The target is LYR motif-containing protein 2 from Neoptera, possibly a single domain of it.

Target sequence: MSEKMPQATMTLKQFMLRQQVLKLYRSFLRAIRDVPDEESRKELLEWARSDFKNNKHHTDEYAIKMLISHGERQLKQLQQNVAFSR

Starting nanobody, numbered sequentially along the chain: QVQLVETGGGLVQAGGSLRLSCVASGGTSGIYEMGWFRQAPGKERDFVAGIILVFGITYYQDSVKGRFTISRDNAKNTVYLQMNSLKPEDTAVYYCKAQKLSFLNPPGDYDVWGRGTLVTVSS

The predicted pose of the binder on its target:
Amino acid sequence: MSEKMPQATMTLKQFMLRQQVLKLYRSFLRAIRDVPDEESRKELLEWARSDFKNNKHHTDEYAIKMLISHGERQLKQLQQNVAFSR
Amino acid sequence: QVQLVETGGGLVQAGGSLRLSCVASGGTSGIYEMGWFRQAPGKERDFVAGIILVFGITYYQDSVKGRFTISRDNAKNTVYLQMNSLKPEDTAVYYCKAQKLSFLNPPGDYDVWGRGTLVTVSS
């Protein structure tokens, strides 16, 4: 019997995926910070926070990988648009 | 919930001009990009023009470059498509599309489409 049942823990893969999601989120916030129009920046920050809050609890590893892939493409596009607006 | 309403379609002679409008209303927070697509009878819906609302960055299908211009209002909830030098092959139902900025949702989850407006170009 496993009398010393381990605490409920993430697998290494789940942990790495969670770290990738957090890194992606921080990168989005950083990119939005550089949006020059103050009103647009506020609206995008509020939307990004809401979007992250609603979706941070995904547990299916395959679904999370797909979301990360889509998010990275969207981040790259946003970063390019910010750079062009400077 | 976002709703899109297109106006400005109609019948026009080849070489003529039309201006389409698309007004977004409802829960418009987070809309990042808007654009126009068109569908001719028996064909798939094809991209025409798009605009990144926050930055004013525009992009076009090659066949309409130099003839069509997409633009936005100051409030960034209305986009326009100025269509000049119209050709019979431009005949289609024109649809407005809006997309919200999304980094943790599948593509298309927040896509919104209008009902379309018919443009007929006669020779």

All structures and binding effects described here come from computation, not experiment.

## Round 1: position 101

The CDR3 replacement p.Leu101Arg is predicted to be damaging. Leucine rests against target Leu44, and its backbone hydrogen-bonds to Trp47. With arginine, no reliable binding pose emerges, perhaps because a charged group suits this hydrophobic patch poorly. The starting design remains the template, the best design so far.

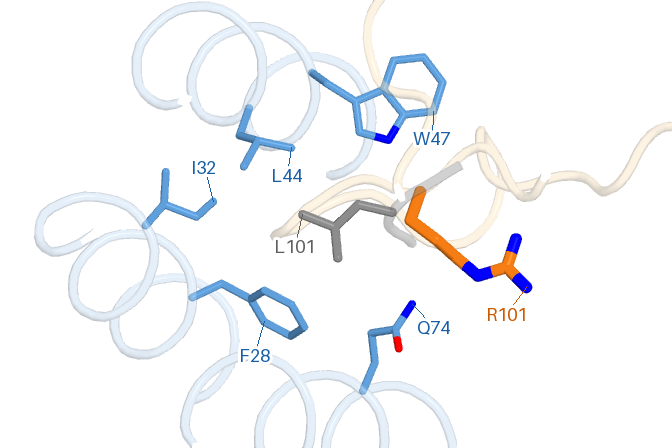
The p.Leu101Arg variant is overlaid on the earlier pose, with the old side chain gray, the new one orange and target residues, including Leu44 and Trp47, blue. Throughout, dashed lines are the polar contacts of just the one model drawn; the text counts only contacts that most of the models share.

## Round 2: positions 55 and 101

Pairing p.Phe55Leu in CDR2 with p.Leu101Arg comes out behind in the prediction. Binder Phe55 spans target Val35, Leu78, Asn81, Val82 and Ser85, a surface that leucine may cover less well. The variant cannot be placed with confidence, but the arginine alone has that effect, so the leucine's share is unknown.

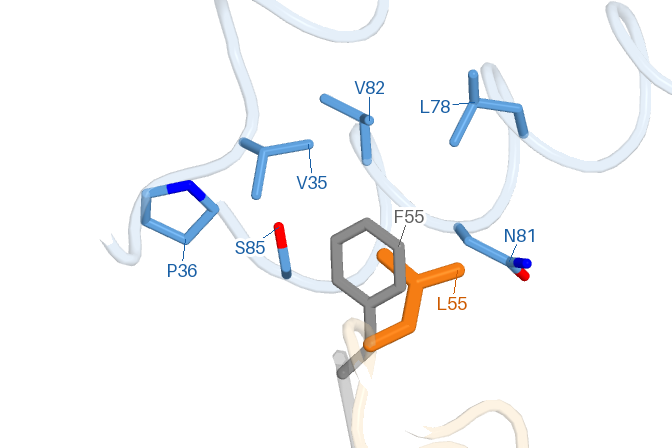
The p.Phe55Leu replacement is overlaid on the earlier pose near target Val35, Leu78 and Val82.

## Round 3: position 31

With p.Ile31Arg in CDR1, the modelled interaction gets weaker. The isoleucine has no lasting contact with the target, and the variant has no dependable pose, so the contacts do not explain the loss.

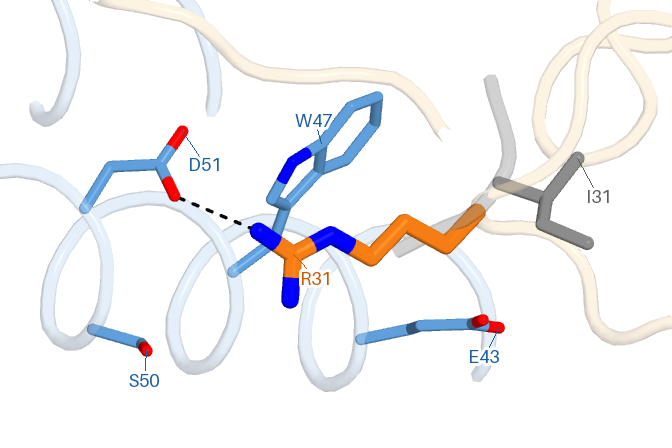
The p.Ile31Arg site is shown with target Glu43, Trp47 and Asp51.

## Round 4: position 103

The CDR3 replacement p.Phe103Gly is predicted to be harmful. Phenylalanine sits among target Tyr25, Phe28, Ala48, Asp51 and Phe52, with a backbone hydrogen bond to Asp51. Glycine leaves the pose uncertain, probably because it empties this aromatic pocket and loosens the loop.

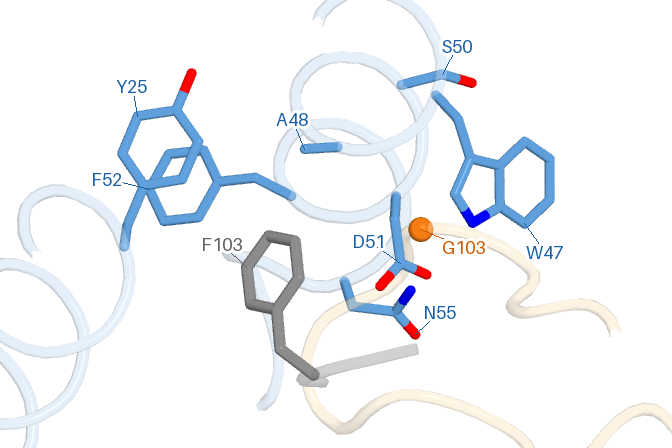
The p.Phe103Gly variant is superimposed on the earlier pose beside target Tyr25, Ala48 and Phe52.

## Round 5: positions 102 and 106

Together, p.Ser102Thr and p.Pro106Tyr in CDR3 are predicted to be advantageous, and both enter the template. Serine's backbone hydrogen bond to target Gln74 gives way to glancing threonine contacts with Phe28, Trp47, Asp51, His70 and Gln74. Tyrosine lies against target Leu67, as proline does. Its larger ring or freer backbone may help, but the contacts show no clear gain, and neither replacement can be credited alone.

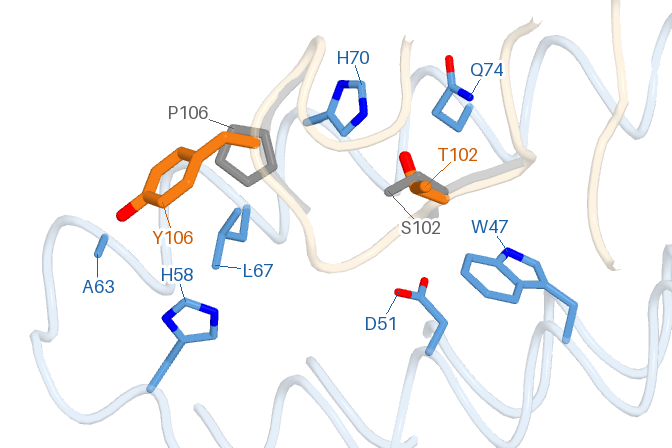
The p.Ser102Thr and p.Pro106Tyr replacements appear with target Trp47, Leu67, His70 and Gln74.

## Round 6: position 105

A variant carrying p.Asn105Phe in CDR3 is predicted to bind more weakly and is dropped. Asparagine hydrogen-bonds to target Asp51 and Asn55. A phenyl ring cannot supply those bonds, which may be why no convincing pose is found.

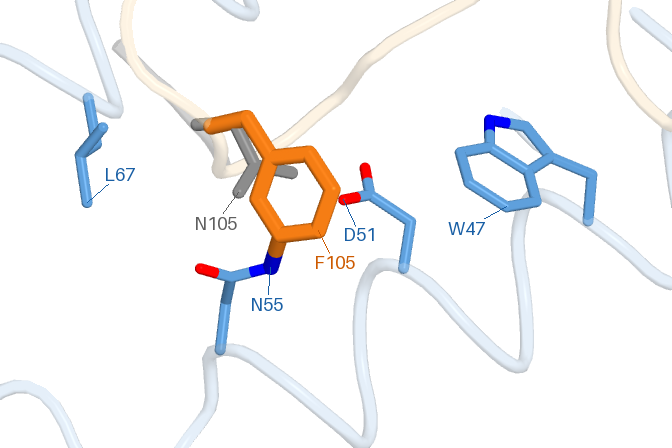
The p.Asn105Phe site is shown with target Asp51 and Asn55.

## Round 7: position 104

With p.Leu104Tyr in CDR3, the modelled interaction gets stronger, and the template takes the tyrosine. Leucine touches target Val21, Phe52 and Asn55. Tyrosine keeps Val21 and Asn55, gives up Phe52 and reaches Lys56, His58 and Leu67. A long aromatic side chain with a polar tip plausibly suits this mixture of polar and hydrophobic neighbors.

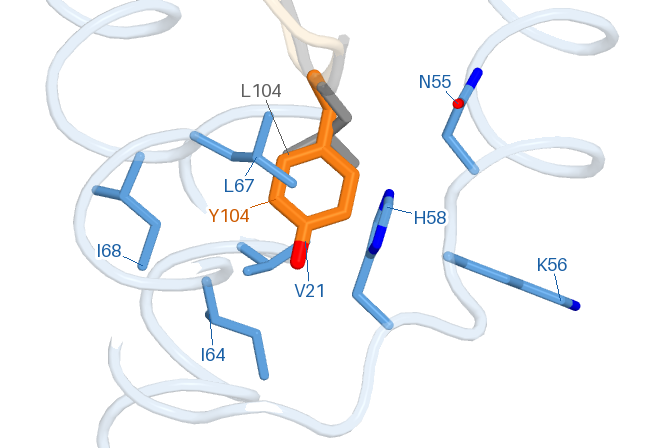
The p.Leu104Tyr replacement is drawn among target Val21, Asn55, Lys56, His58 and Leu67.

## Round 8: positions 102 and 104

The combination of p.Thr102Ser and p.Tyr104Phe comes out behind in the prediction. Serine regains the backbone bond to target Gln74, and phenylalanine keeps tyrosine's packing partners. Elsewhere, binder Val54 leaves target Val35, and binder Asn105 loses its bond to target Asp51. These indirect losses may matter, but they cannot be assigned to either replacement.

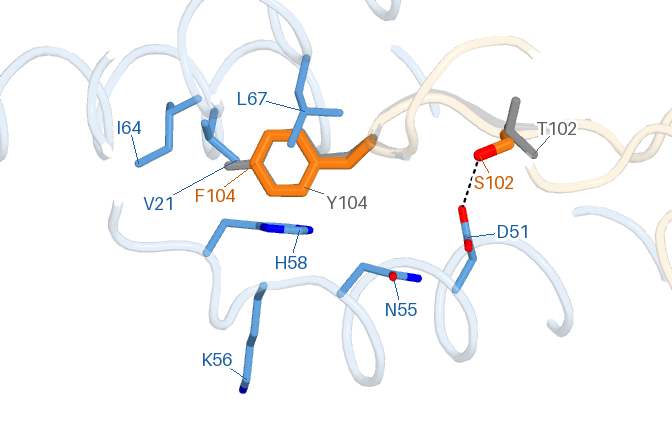
The p.Tyr104Phe and p.Thr102Ser replacements appear with target Val21, Asp51, Asn55 and His58.

## Round 9: position 104

The replacement p.Tyr104Asn is predicted to be severely damaging. The template's ring lies among target Val21, Asn55, Lys56, His58 and Leu67, whereas the variant has no trustworthy pose. Polarity without the ring's packing surface appears insufficient here.

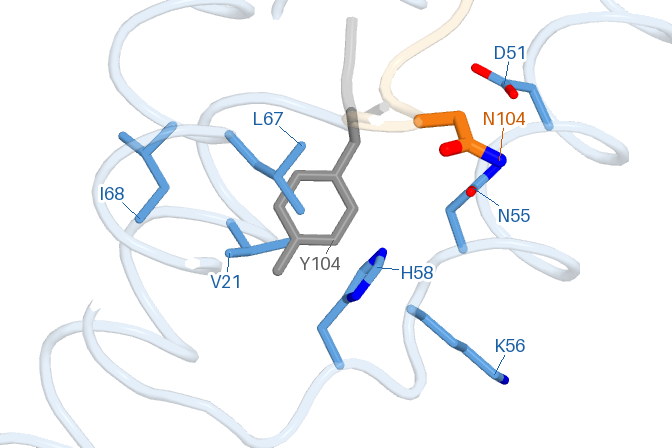
The p.Tyr104Asn variant is overlaid on the earlier pose near target Val21, His58 and Leu67.

## Round 10: positions 57 and 103

With p.Ile57Gln in CDR2 and p.Phe103Glu, the modelled interaction gets much weaker. In the template, isoleucine contacts target Asn81 and Phe84, while phenylalanine nestles among target Leu24, Tyr25, Phe28 and Phe52. The variant's placement is unresolved. Burying a carboxylate in that hydrophobic pocket is probably costly, though the glutamine may contribute too.

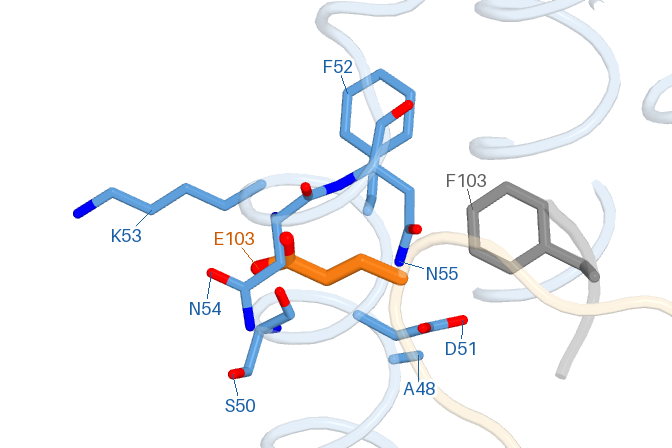
The p.Phe103Glu replacement is superimposed on the earlier pose beside target Ala48, Asp51 and Phe52.

## Round 11: positions 57 and 106

Making p.Ile57Met and p.Tyr106Phe together is predicted to be harmful. Methionine still meets target Asn81 and Phe84, and phenylalanine keeps target His58 and Leu67 while adding Ala63. These local contacts do not explain the decline. The cost may lie elsewhere in CDR2, where binder Val54 and Phe55 lose target Val35 and Pro36, respectively.

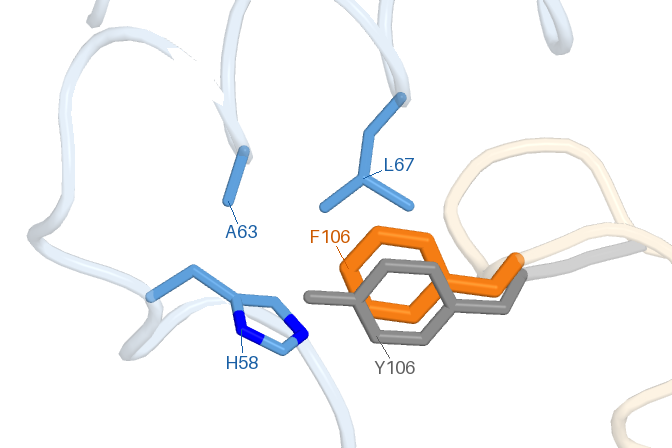
The p.Tyr106Phe site is shown with target His58, Ala63 and Leu67.

## Round 12: position 104

The p.Tyr104Val variant comes out far behind in the prediction and has no well-defined pose. Valine is hydrophobic but short and branched near the backbone, so it probably cannot bridge target Val21, His58 and Leu67 as tyrosine does. Taken with the asparagine result, this suggests that size and reach matter here.

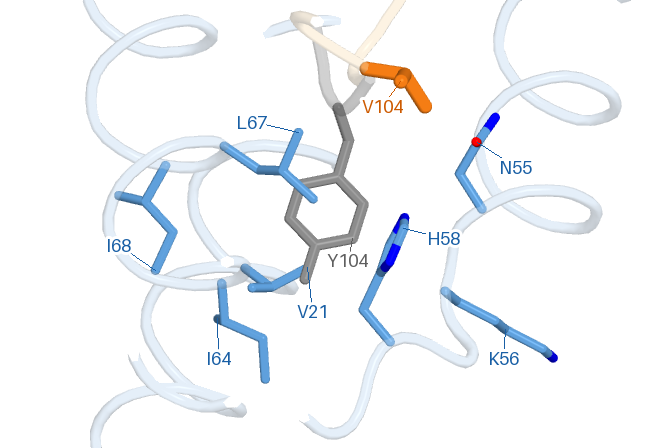
The p.Tyr104Val variant is overlaid on the earlier pose near target Val21, His58 and Leu67.

## Round 13: position 31

On the current template, p.Ile31Arg is predicted to be helpful and is carried forward. Where isoleucine has no steady partner, arginine lies against target Trp47 and forms a salt bridge with Asp51, a natural fit for a flat, positively charged group.

The pose also shifts. Binder Val54 trades target Val35 for Trp47 and a backbone bond to Ser40, binder Phe55 gains target Leu44, and binder Tyr32 leaves target Leu78 and Asn81. The same replacement loses in round 3, so its benefit appears to depend on the intervening CDR3 changes.

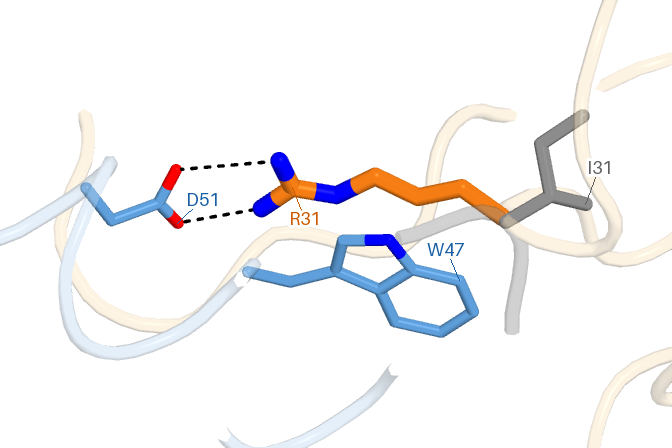
The p.Ile31Arg replacement is drawn with target Trp47 and Asp51.

## Round 14: positions 31 and 55

With p.Arg31Leu and p.Phe55Tyr, the nanobody is predicted to bind far more weakly. Leucine cannot form the salt bridge and only grazes target Leu44. Tyrosine keeps target Val35, Asn81 and Val82 but exchanges Leu44 and Leu78 for Ser85. The pose moves, restoring binder Tyr32's earlier contacts and costing binder Val54 its bond to target Ser40 and its contact with Trp47. Losing the charge may undo the previous rearrangement, although the added hydroxyl could also be responsible.

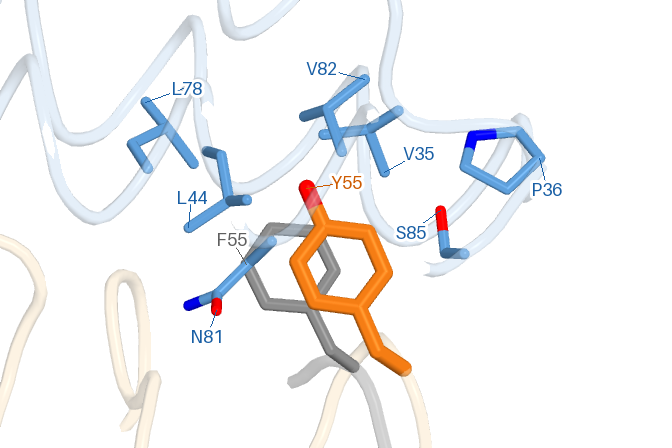
The p.Phe55Tyr site is shown with target Val35, Leu44, Leu78 and Ser85.

## Round 15: positions 55 and 104

The pair p.Phe55His and p.Tyr104Asn is predicted to be very harmful. In the template, binder Phe55 covers target Val35, Leu44, Leu78, Asn81 and Val82. Binder Tyr104 now touches target Val21, Leu24, Asp51, Phe52, Asn55, Leu67 and Ile68, with backbone bonds to Asp51 and Asn55. Both sites receive smaller, polar side chains, and no reliable pose remains. Asparagine is already damaging in round 9, so histidine's own effect is unclear.

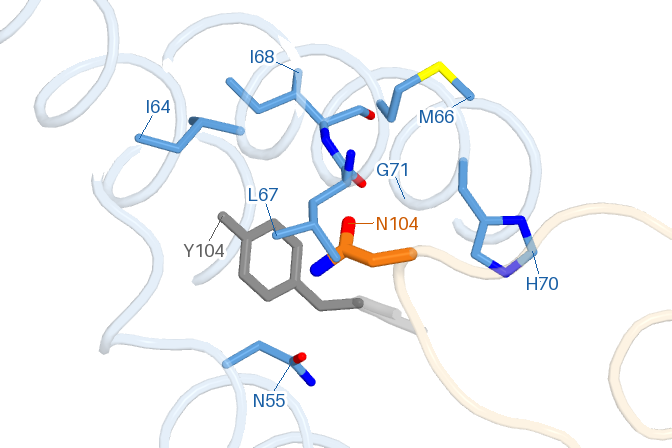
The p.Tyr104Asn replacement is superimposed on the earlier pose beside target Asn55, Leu67 and Ile68.

## Round 16: position 54

After p.Val54His in CDR2, the modelled interaction gets much weaker. Valine fits against target Ser40, Leu44 and Trp47, with a backbone bond to Ser40, while histidine retains only Trp47. The binder shifts, and despite new contacts elsewhere, its Phe55 loses target Val35, Leu78 and Asn81. The larger, polar ring seems to dislodge its neighbor.

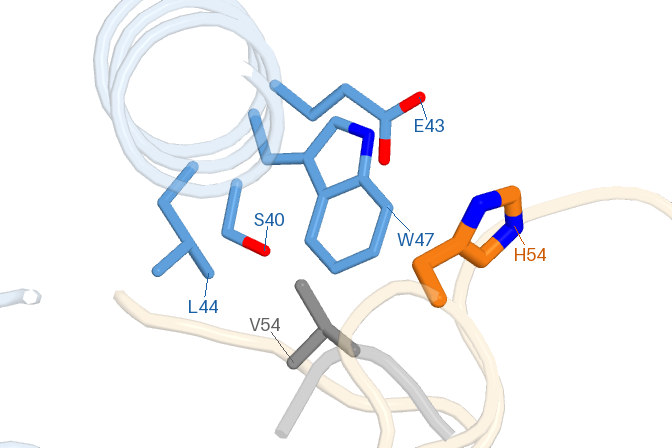
The p.Val54His site is shown with target Ser40, Leu44 and Trp47.

## Round 17: position 54

The prediction puts p.Val54Pro far behind the template. Proline holds none of valine's target contacts, possibly because it constrains the backbone and lacks an amide hydrogen. In the altered pose, binder Arg31 loses its salt bridge and binder Phe55 leaves target Val35 and Leu78. New contacts, such as binder Glu33 bonding to target Asn81, apparently do not compensate.

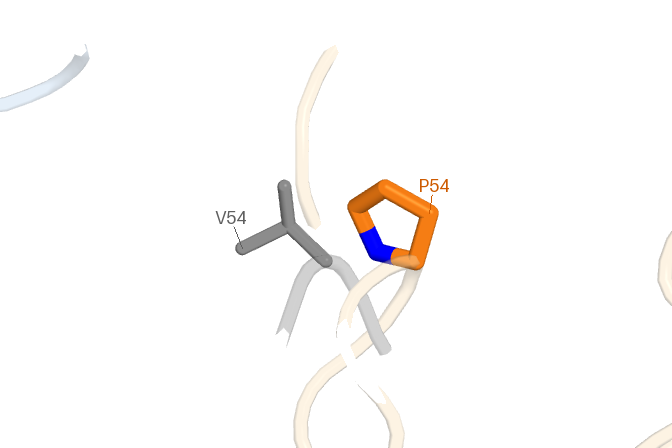
The p.Val54Pro site is shown with the old binder laid onto the new pose and no target residue close enough to draw.

## Round 18: positions 30 and 102

With p.Gly30Arg in CDR1 and p.Thr102Gly, the nanobody is predicted to bind more tightly, and both replacements join the template. Binder Gly30 only brushes target Trp47, whereas arginine hydrogen-bonds to target Ser40 and forms a salt bridge with Glu43. At position 102, threonine's bond to target His70 gives way to a glycine backbone bond to Gln74.

Binder Phe103 exchanges target Leu44 for packing against Asp51, binder Asn105 bonds to target Gln74, and binder Tyr106 regains target Leu67. Charge pairing and a more flexible CDR3 are both plausible causes, and neither is tested alone.

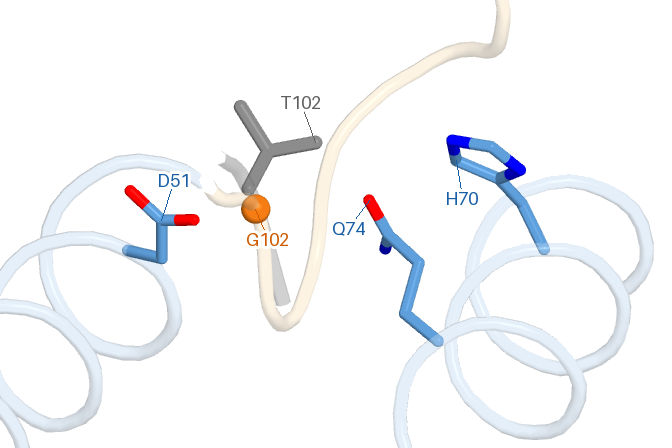
The p.Thr102Gly replacement is drawn with target Asp51, His70 and Gln74.

## Round 19: positions 57 and 101

Combining p.Ile57Asn with p.Leu101Arg is predicted to be strongly damaging. Asparagine exchanges isoleucine's packing against target Asn81 and Phe84 for a hydrogen bond to Asn81. Position 101 makes only light contact either way, with target Leu44 and Trp47 before and Trp47 and Gln74 after. Despite some gains elsewhere, binder Arg31 loses its salt bridge, and binder Val54 loses its bond to target Ser40 and its packing against Trp47. Reduced hydrophobic contact and disruption around Trp47 may both contribute.

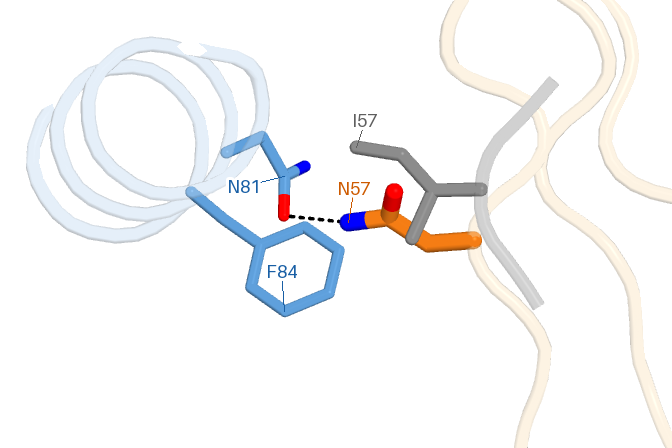
The p.Ile57Asn site is shown with target Asn81 and Phe84.

## What this target wants

The best design is the round 18 template, which comes out far ahead of the starting nanobody in the prediction. It carries p.Gly30Arg, p.Ile31Arg, p.Ser102Gly, p.Leu104Tyr and p.Pro106Tyr, and its interface is modelled with confidence.

Final sequence: QVQLVETGGGLVQAGGSLRLSCVASGGTSRRYEMGWFRQAPGKERDFVAGIILVFGITYYQDSVKGRFTISRDNAKNTVYLQMNSLKPEDTAVYYCKAQKLGFYNYPGDYDVWGRGTLVTVSS

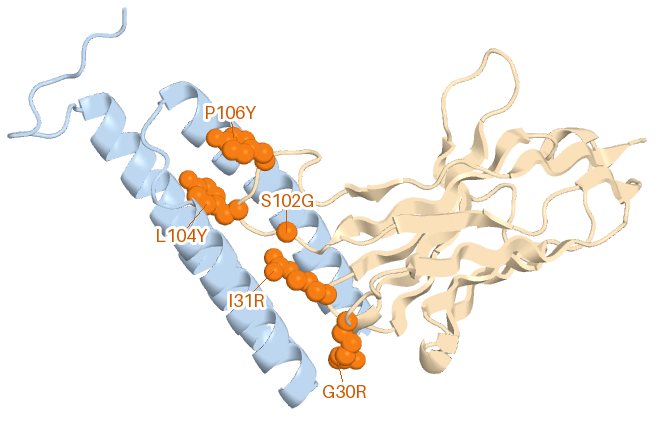
The whole final complex shows the target in pale blue, the binder in pale orange and the side chains that differ from the start as orange spheres.

The predictions favor an aromatic CDR3 core. Binder Phe103 fills the pocket around target Phe28, Trp47 and Phe52, while binder Tyr104 reaches target Val21, Leu24, Leu67 and Ile68, and both bond to target Asp51 through the backbone. Binder Tyr106 covers target His58, Ala63, Met66 and Leu67, though its benefit is never isolated. Binder Gly102 and Asn105 supply hydrogen bonds to target Gln74.

In CDR2, the predictions favor hydrophobic side chains: compact Val54 against target Leu44 and Trp47, Phe55 across target Val35, Leu78 and Val82, and Ile57 against target Phe84. In CDR1 they favor positive charge, with Arg30 facing target Glu43 and Arg31 facing target Asp51, although Arg31 helps only after CDR3 has changed.

The predictions argue against short side chains at binder positions 103 and 104, histidine or proline at 54, arginine at 101 and phenylalanine at 105. Glutamate at 103 and more polar residues at 55 or 57 also look unfavorable, though that evidence comes only from paired replacements.